Researcher: The target is a DRBM domain-containing protein from Peniophora sp. CBMAI 1063: MSSEYQEGIDYIMLLNNNLGRTRQLQGFQWQLTQNGPPNAPVHHAIALLNGQVIGHSEGKSRNAAKRRAAFFALVHLRHL

The starting binder is a nanobody of 124 residues: EVQLVESGGGLVRAGGSLRLSCAASLRTGSLRRYVMGWFRQDPGKEREFVAAIVWSIGITSYPDSVKGRFTISKDNARNAVYLQMNNLKPEDTAVYYCAVQSFSSASRTAEDYWGQGTQVTVSS

Co-folded model of the target and the binder:
Amino acid sequence: MSSEYQEGIDYIMLLNNNLGRTRQLQGFQWQLTQNGPPNAPVHHAIALLNGQVIGHSEGKSRNAAKRRAAFFALVHLRHL
Amino acid sequence: EVQLVESGGGLVRAGGSLRLSCAASLRTGSLRRYVMGWFRQDPGKEREFVAAIVWSIGITSYPDSVKGRFTISKDNARNAVYLQMNNLKPEDTAVYYCAVQSFSSASRTAEDYWGQGTQVTVSS
């Protein structure tokens, strides 16, 4: 099965469900930031579990970065 | 493809300090979308996260076991990261691995690259 990102999948919800089911939500946090020019900002989403980066992505919007970072976190956790 | 060259391991007394270095060589591209970091491993155990830096924005992160004692930093010109380890304890003894993780919006797969490891031994 390919670990390929697919538009339309709610990876943020899937990640939250996985972390809840495995009792890891207490150790999980998002770190969100942006840089770049105001008319073309680059959004960064960093998924952290017990201090470890388990997913990171850039995006043209905050939610796009979060969705892609959540996808990578799910791959890291071997859920996808 | 990313190649990682580690250095700086060795034998040190408890309470001492050591500085690990890891230089990344990329055939193409840059480290812009990478997370670099350090892991360590005792024989028979899974690798333990030690430190990470998000290359593009310089954000660092550590587990509680080393926070306040270990510091990761980067050098953009050399494509290198460093791990400054202070107040070393015998439980810090391990093989330390440099790692690079690619989380790119152009890539649909997560890829990790690992160095060969460098031994750190902390004696009482």

Where do they meet?

Modeller: Every structure and binding outcome here is a computational prediction, not a measurement. Numbering is sequential along each chain, with no antibody scheme. The site centres on the target's strands, including H44, I46 and Q52 to H56, and a helix bearing F72. The binder's CDR loops and framework lie against the strands, and CDR3 also reaches the helix.

Researcher: The starting design is our baseline until something beats it. Take R to N at binder positions 32 and 33, with S to I at 104. The arginines graze target E58, and the serine target F72. Would this variant lose grip?

Modeller: Yes, its predicted grip loosens. N32 has no stable contact, while N33 and I104 only brush the same partners. Losing positive charge near target E58 may matter, but no substitution is isolated.

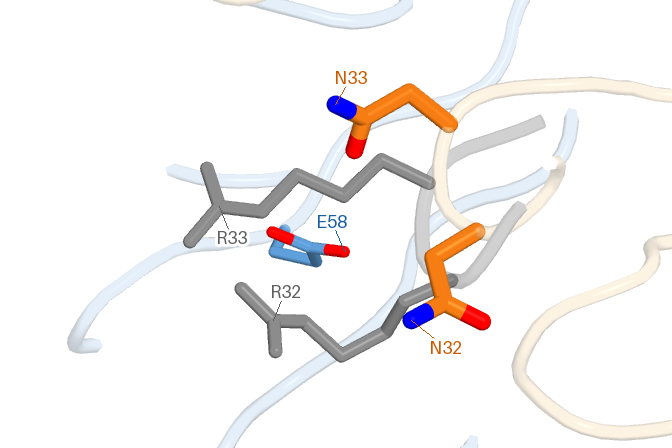
R to N at 32 and 33 near target E58, with old side chains gray, new ones orange and target residues blue. Here and below, any dashes link polar atoms that lie close in one sampled model; the text goes by what most predictions agree on, which may be fewer bonds.

Researcher: What affinity change is expected from I to H at 57, I to Q at 59 and A to L at 110? Binder I57 rests on target H44, I59 on target Q31 and I46, and A110 has no regular partner.

Modeller: A large predicted decrease. No reliable pose emerges. Polar replacements may spoil the hydrophobic packing of CDR2.

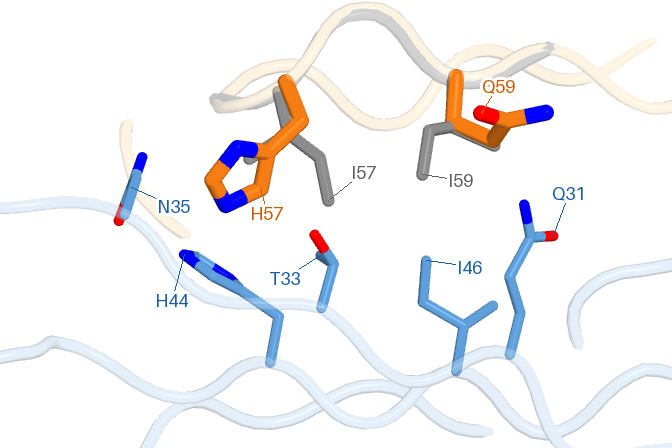
I to H at 57 and I to Q at 59, overlaid on the earlier pose, with target Q31, H44 and I46.

Researcher: Binder S105 skims target R68. Should S to D at position 105 bind worse than the baseline?

Modeller: No, it is predicted to bind about the same. The aspartate merely brushes target F72, apparently trading one marginal contact for another.

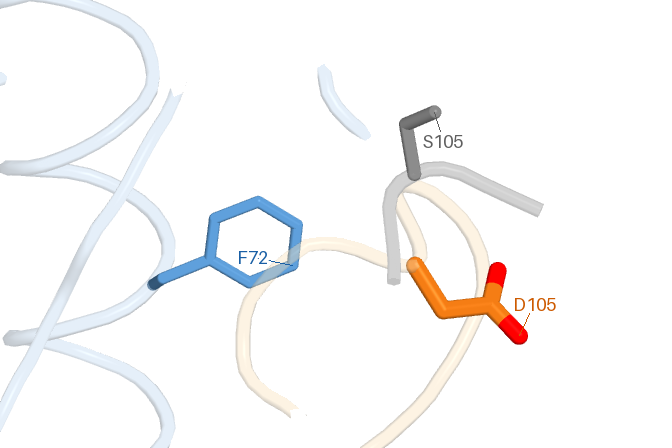
S to D at 105 beside target F72, with the old binder overlaid on the new pose.

Researcher: Binder F103 lies against target I54, G55, H56 and F72. With F to N at position 103, does the binder become less sticky?

Modeller: No, it is modelled as about equally sticky. Asparagine still meets target F72 and hydrogen-bonds to the H56 backbone, which may offset the lost ring.

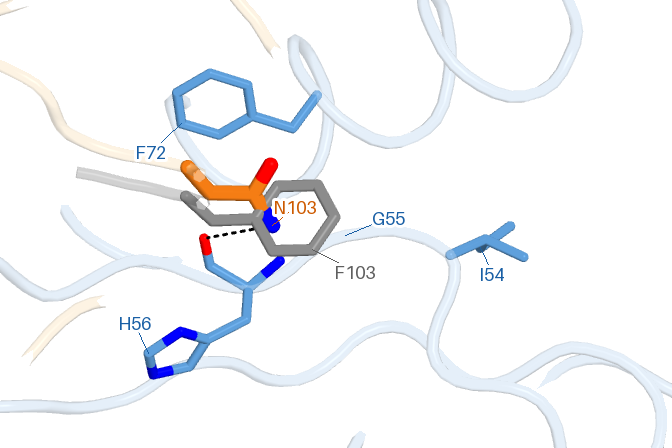
F to N at 103 among target I54, G55, H56 and F72.

Researcher: Would R to E at 33 with S to G at 105 lose grip? The old residues lightly touch target E58 and R68, respectively.

Modeller: No, the computed grip stays about the same. E33 has no lasting contact, while the G105 backbone hydrogen-bonds to target R68. The effects may be small or may cancel.

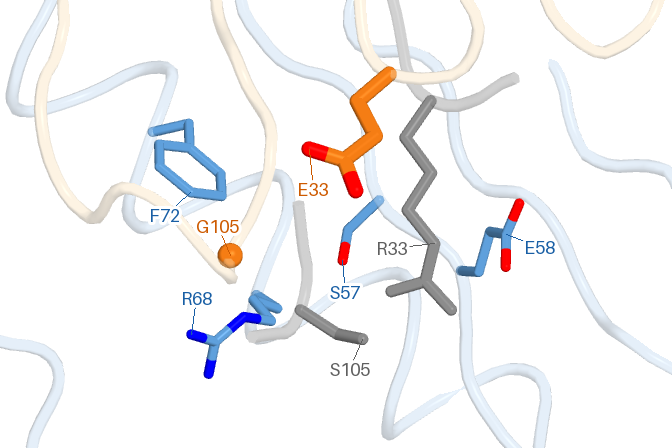
R to E at 33 and S to G at 105, with target E58 and R68.

Researcher: What is the expected affinity change for S to R at 105 with R to W at 108? The serine grazes target R68, and the arginine forms a salt bridge with target E4.

Modeller: A predicted increase, so this becomes the baseline. W108 nestles against target Y5, R68, F71 and F72. R105 meets target F72 and forms a salt bridge and backbone hydrogen bond with E58, despite the like charge of R68 nearby. Binder Q101 gains a hydrogen bond to the target's V53 backbone. Tryptophan's broad ring probably suits the aromatic patch, though either substitution could drive the gain.

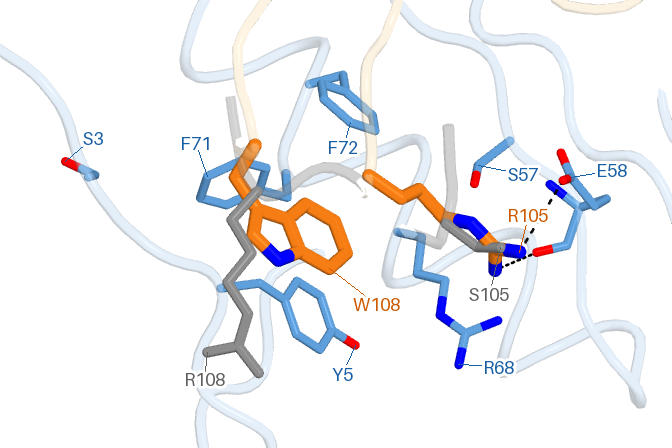
S to R at 105 and R to W at 108, with target Y5, E58, R68, F71 and F72.

Researcher: Should A to Y at 52, I to S at 59 and T to W at 109 bind worse than this baseline? A52 brushes target V53, I59 sits on target Q31 and I46, and T109 skims target F72.

Modeller: Yes, far worse in the prediction, with no trustworthy placement. The large rings may crowd the interface, or serine may give up needed packing.

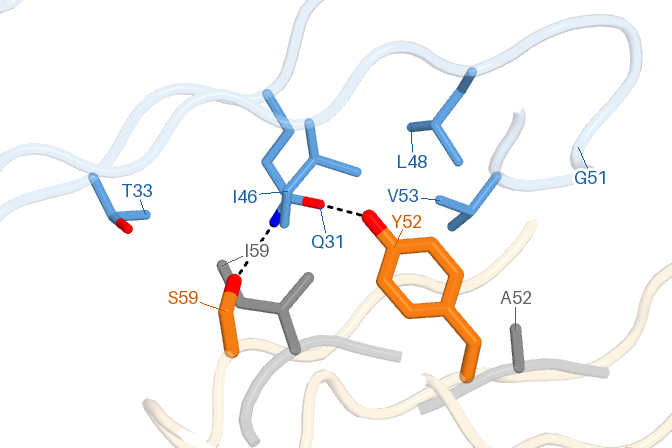
A to Y at 52 and I to S at 59, with target Q31, I46 and V53.

Researcher: Binder F103 now covers target V53 through H56, plus F72. Does F to Y at position 103 make it less sticky?

Modeller: Yes, it is predicted to be less sticky. Tyrosine loses target V53 and I54, binder Q101 and R105 lose their hydrogen bonds to the target backbone, and R105 leaves target F72. The added hydroxyl probably fits poorly and shifts the loop.

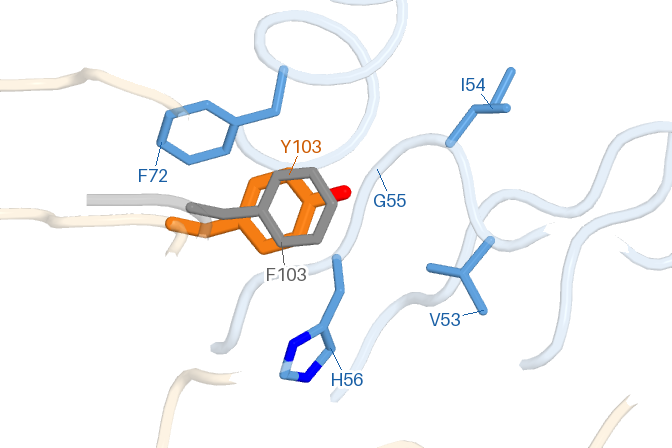
F to Y at 103 against target V53 through H56 and F72.

Researcher: Would R to V at 33, S to R at 56 and F to Y at 103 lose grip? R33 now pairs with target E58, S56 grazes target H44 and H56, and F103 spans strand and helix.

Modeller: Yes, the modelled grip loosens greatly, leaving no dependable pose. Tyrosine is unfavorable alone, and a lost salt bridge or added bulk may compound that.

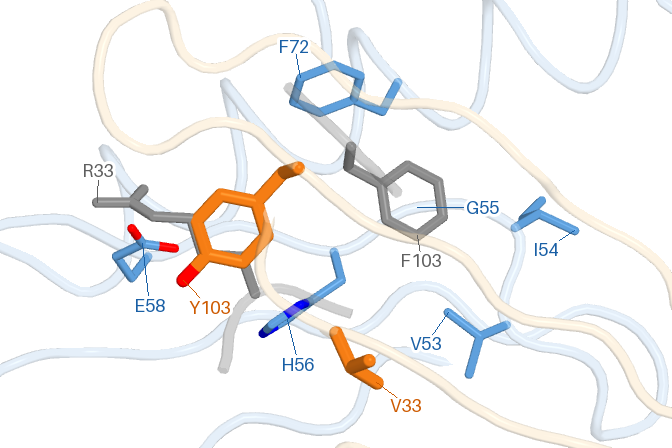
F to Y at 103 and R to V at 33, overlaid on the earlier pose, with target H56, E58 and F72.

Researcher: What affinity change is expected from I to P at 59 with S to N at 104? I59 contacts target Q31 and I46, while S104 just reaches target F72.

Modeller: A large computed decrease, with the binder's placement uncertain. Proline may remove packing and distort the CDR2 backbone, though its effect is not isolated.

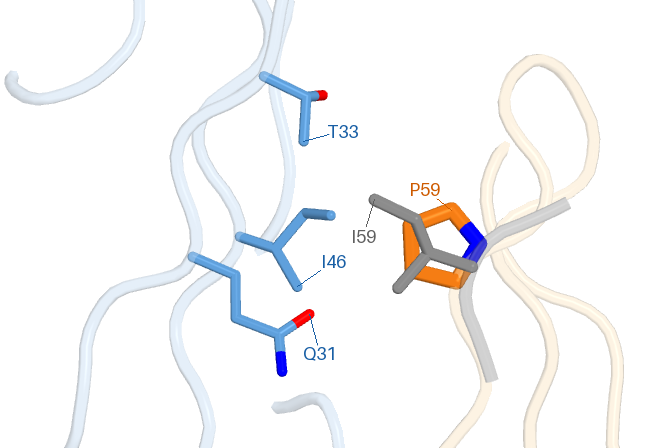
I to P at 59 near target Q31, T33 and I46.

Researcher: Should I to F at 59, S to G at 61 and F to Y at 103 bind worse? S61 hydrogen-bonds to the target's G51 backbone, and I59 and F103 pack as before.

Modeller: Yes, it is predicted to bind far worse. F59 adds target L48 and V53, but G61 loses the hydrogen bond and Y103 keeps only target G55. Binder Q101 and R105 also lose their bonds to the target backbone. Extra contact in one place apparently cannot repay these losses.

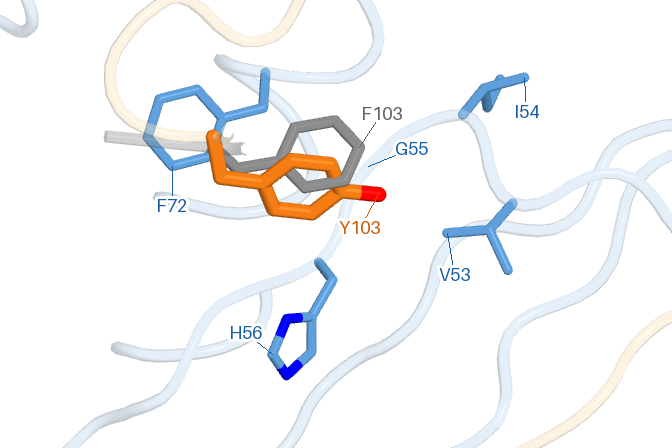
F to Y at 103 with target V53 through H56 and F72.

Researcher: Is the binder less sticky with A to S at 52, R to S at 105 and W to H at 108? A52 skims target V53, R105 engages target E58 and F72, and W108 covers the aromatic patch.

Modeller: Yes, much less sticky in the model. Both serines make only glancing contacts, and H108 shifts to target S3 and E4. The salt bridges from binder positions 33 and 105 to target E58 vanish. Losing those and the aromatic packing probably explains the drop.

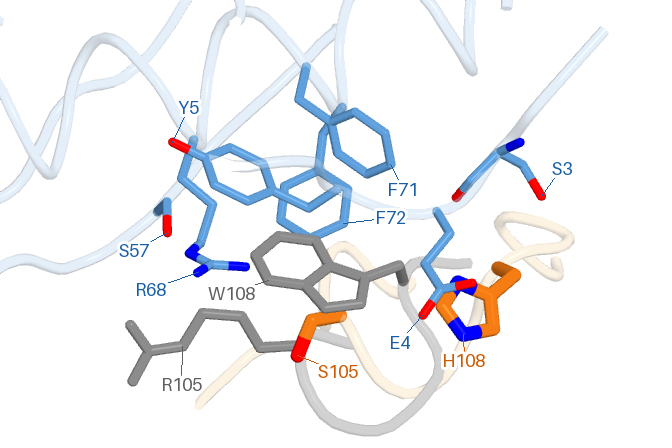
W to H at 108 and R to S at 105, with target S3, E4, Y5, R68 and F72.

Researcher: Would F to A at position 103 lose grip, given the ring's contacts with target V53 through H56 and F72?

Modeller: Yes, the predicted grip loosens sharply, and no convincing pose remains. Alanine presumably supplies neither the ring's packing nor the hydrogen bond that asparagine makes in the starting design.

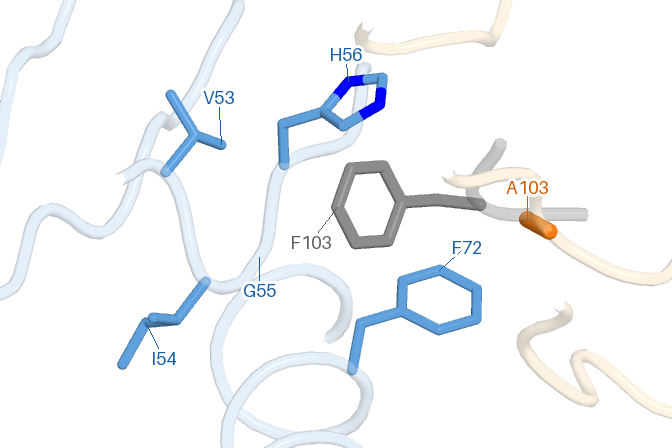
F to A at 103 facing target V53 through H56 and F72.

Researcher: Binder A110 now just reaches target V75. What is the expected affinity change for A to V at position 110?

Modeller: A predicted increase, and the substitution joins the baseline. Valine presses against target F72 and V75, although binder Q101 loses its hydrogen bond. A little more hydrophobic bulk seems to fill space beside the helix.

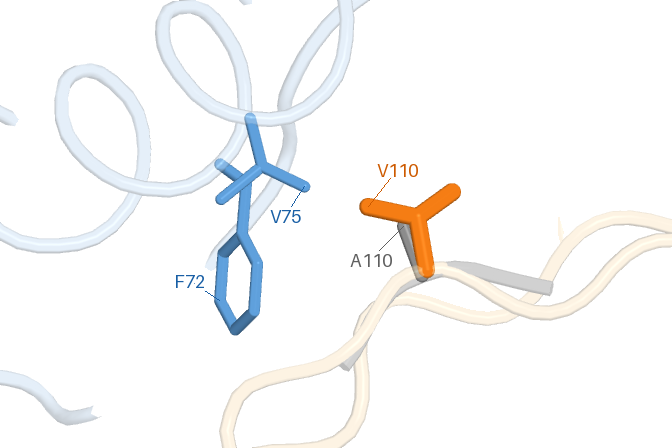
A to V at 110 beside target F72 and V75.

Researcher: Should I to V at 57 with F to V at 103 bind worse than that baseline? I57 rests on target H44, and F103 still spans strand and helix.

Modeller: Yes, it is computed to bind worse. V57 keeps target H44, but V103 holds only target H56 and F72. Reduced strand coverage is the likely cost, despite new contacts from binder R33 and V35 to target H56.

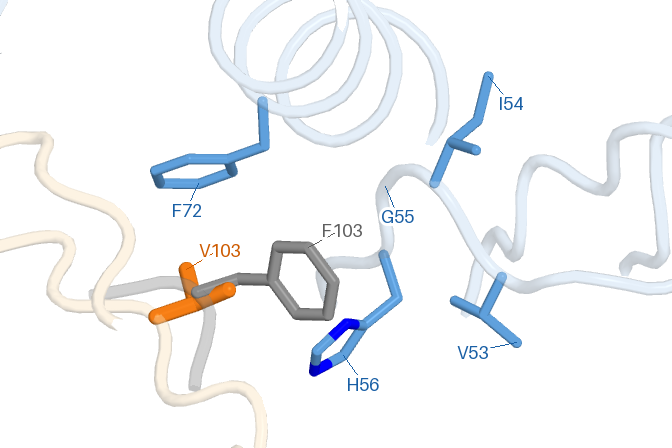
F to V at 103 near target V53 through H56 and F72.

Researcher: Is the binder less sticky with R to Y at 32, R to H at 33 and D to Y at 112? Of these, only R33 has a steady partner, its salt bridge to target E58.

Modeller: No, it is predicted to be stickier, and all three enter the baseline. Y32 brushes target N35 and H44, H33 hydrogen-bonds to target E58, and Y112 to target Q52. Binder Q101 regains its bond and I57 adds target T33 and I46, while I59 leaves target Q31. The hydrogen bonds may seat the binder better, but the credit cannot be divided.

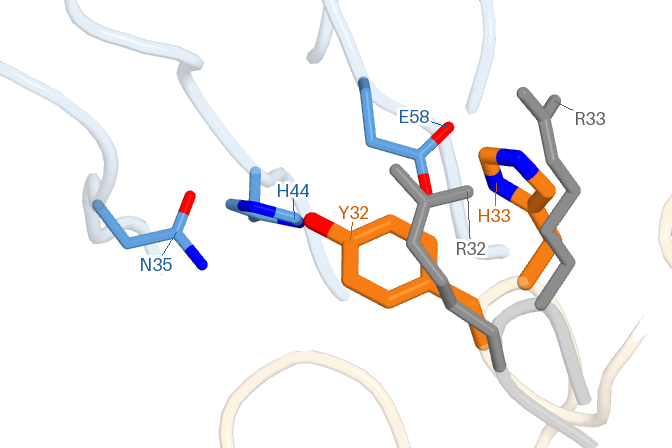
R to Y at 32 and R to H at 33, with target N35, H44 and E58.

Researcher: Would I to G at 59 with S to R at 104 lose grip? I59 leans on target I46, and S104 grazes target F72.

Modeller: Yes, the expected grip is far looser. G59 only skims target Q31, and R104 finds no stable partner. Binder V54 loses target H56, and W108 loses target E4. Removing the isoleucine side chain plausibly unseats CDR2, though arginine may contribute.

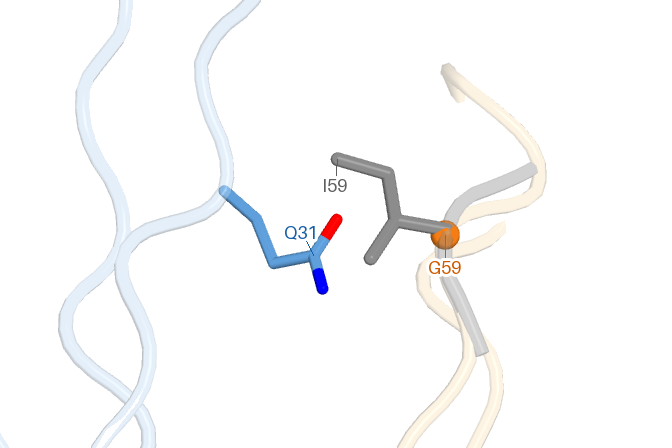
I to G at 59 near target Q31, with the old binder overlaid on the new pose.

Researcher: Which design comes out best overall?

Modeller: The one carrying Y32, H33, R105, W108, V110 and Y112 is predicted to bind far better than the start, with a confidently modelled interface: EVQLVESGGGLVRAGGSLRLSCAASLRTGSLYHYVMGWFRQDPGKEREFVAAIVWSIGITSYPDSVKGRFTISKDNARNAVYLQMNNLKPEDTAVYYCAVQSFSRASWTVEYYWGQGTQVTVSS

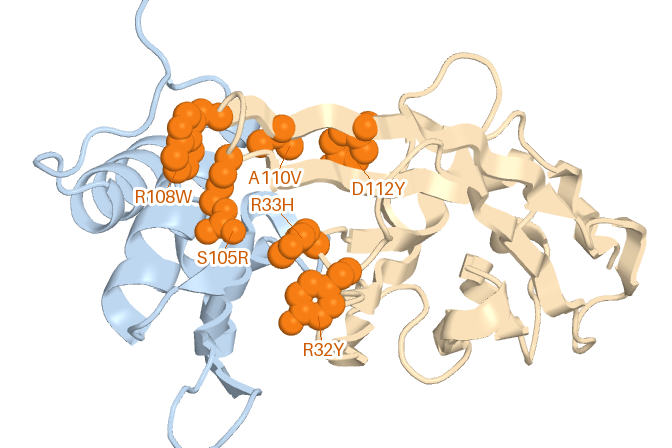
The final complex, with the target pale blue, the binder pale orange and side chains that differ from the start as orange spheres.

Researcher: What does this target want from a binder?

Modeller: The predictions favor hydrophobic cover across strands and helix. That means binder F103 between target V53 through H56 and F72, a large aromatic at 108 against target Y5, F71 and F72, and a compact valine at 110 by target V75. Aliphatic side chains at 57 and 59 cover target H44 and I46.

Around these, they favor hydrogen bonds from binder H33 to target E58, Y112 to target Q52, and S61 and Q101 to the target backbone. Binder R105 ends up against target R68 and F72, so its earlier salt bridge seems dispensable.

They disfavor alanine, tyrosine and probably valine at 103, although asparagine is tolerated in the starting design. They also argue against removing R105 and W108 together, or replacing I59: every variant altering it fares far worse, though always alongside other substitutions.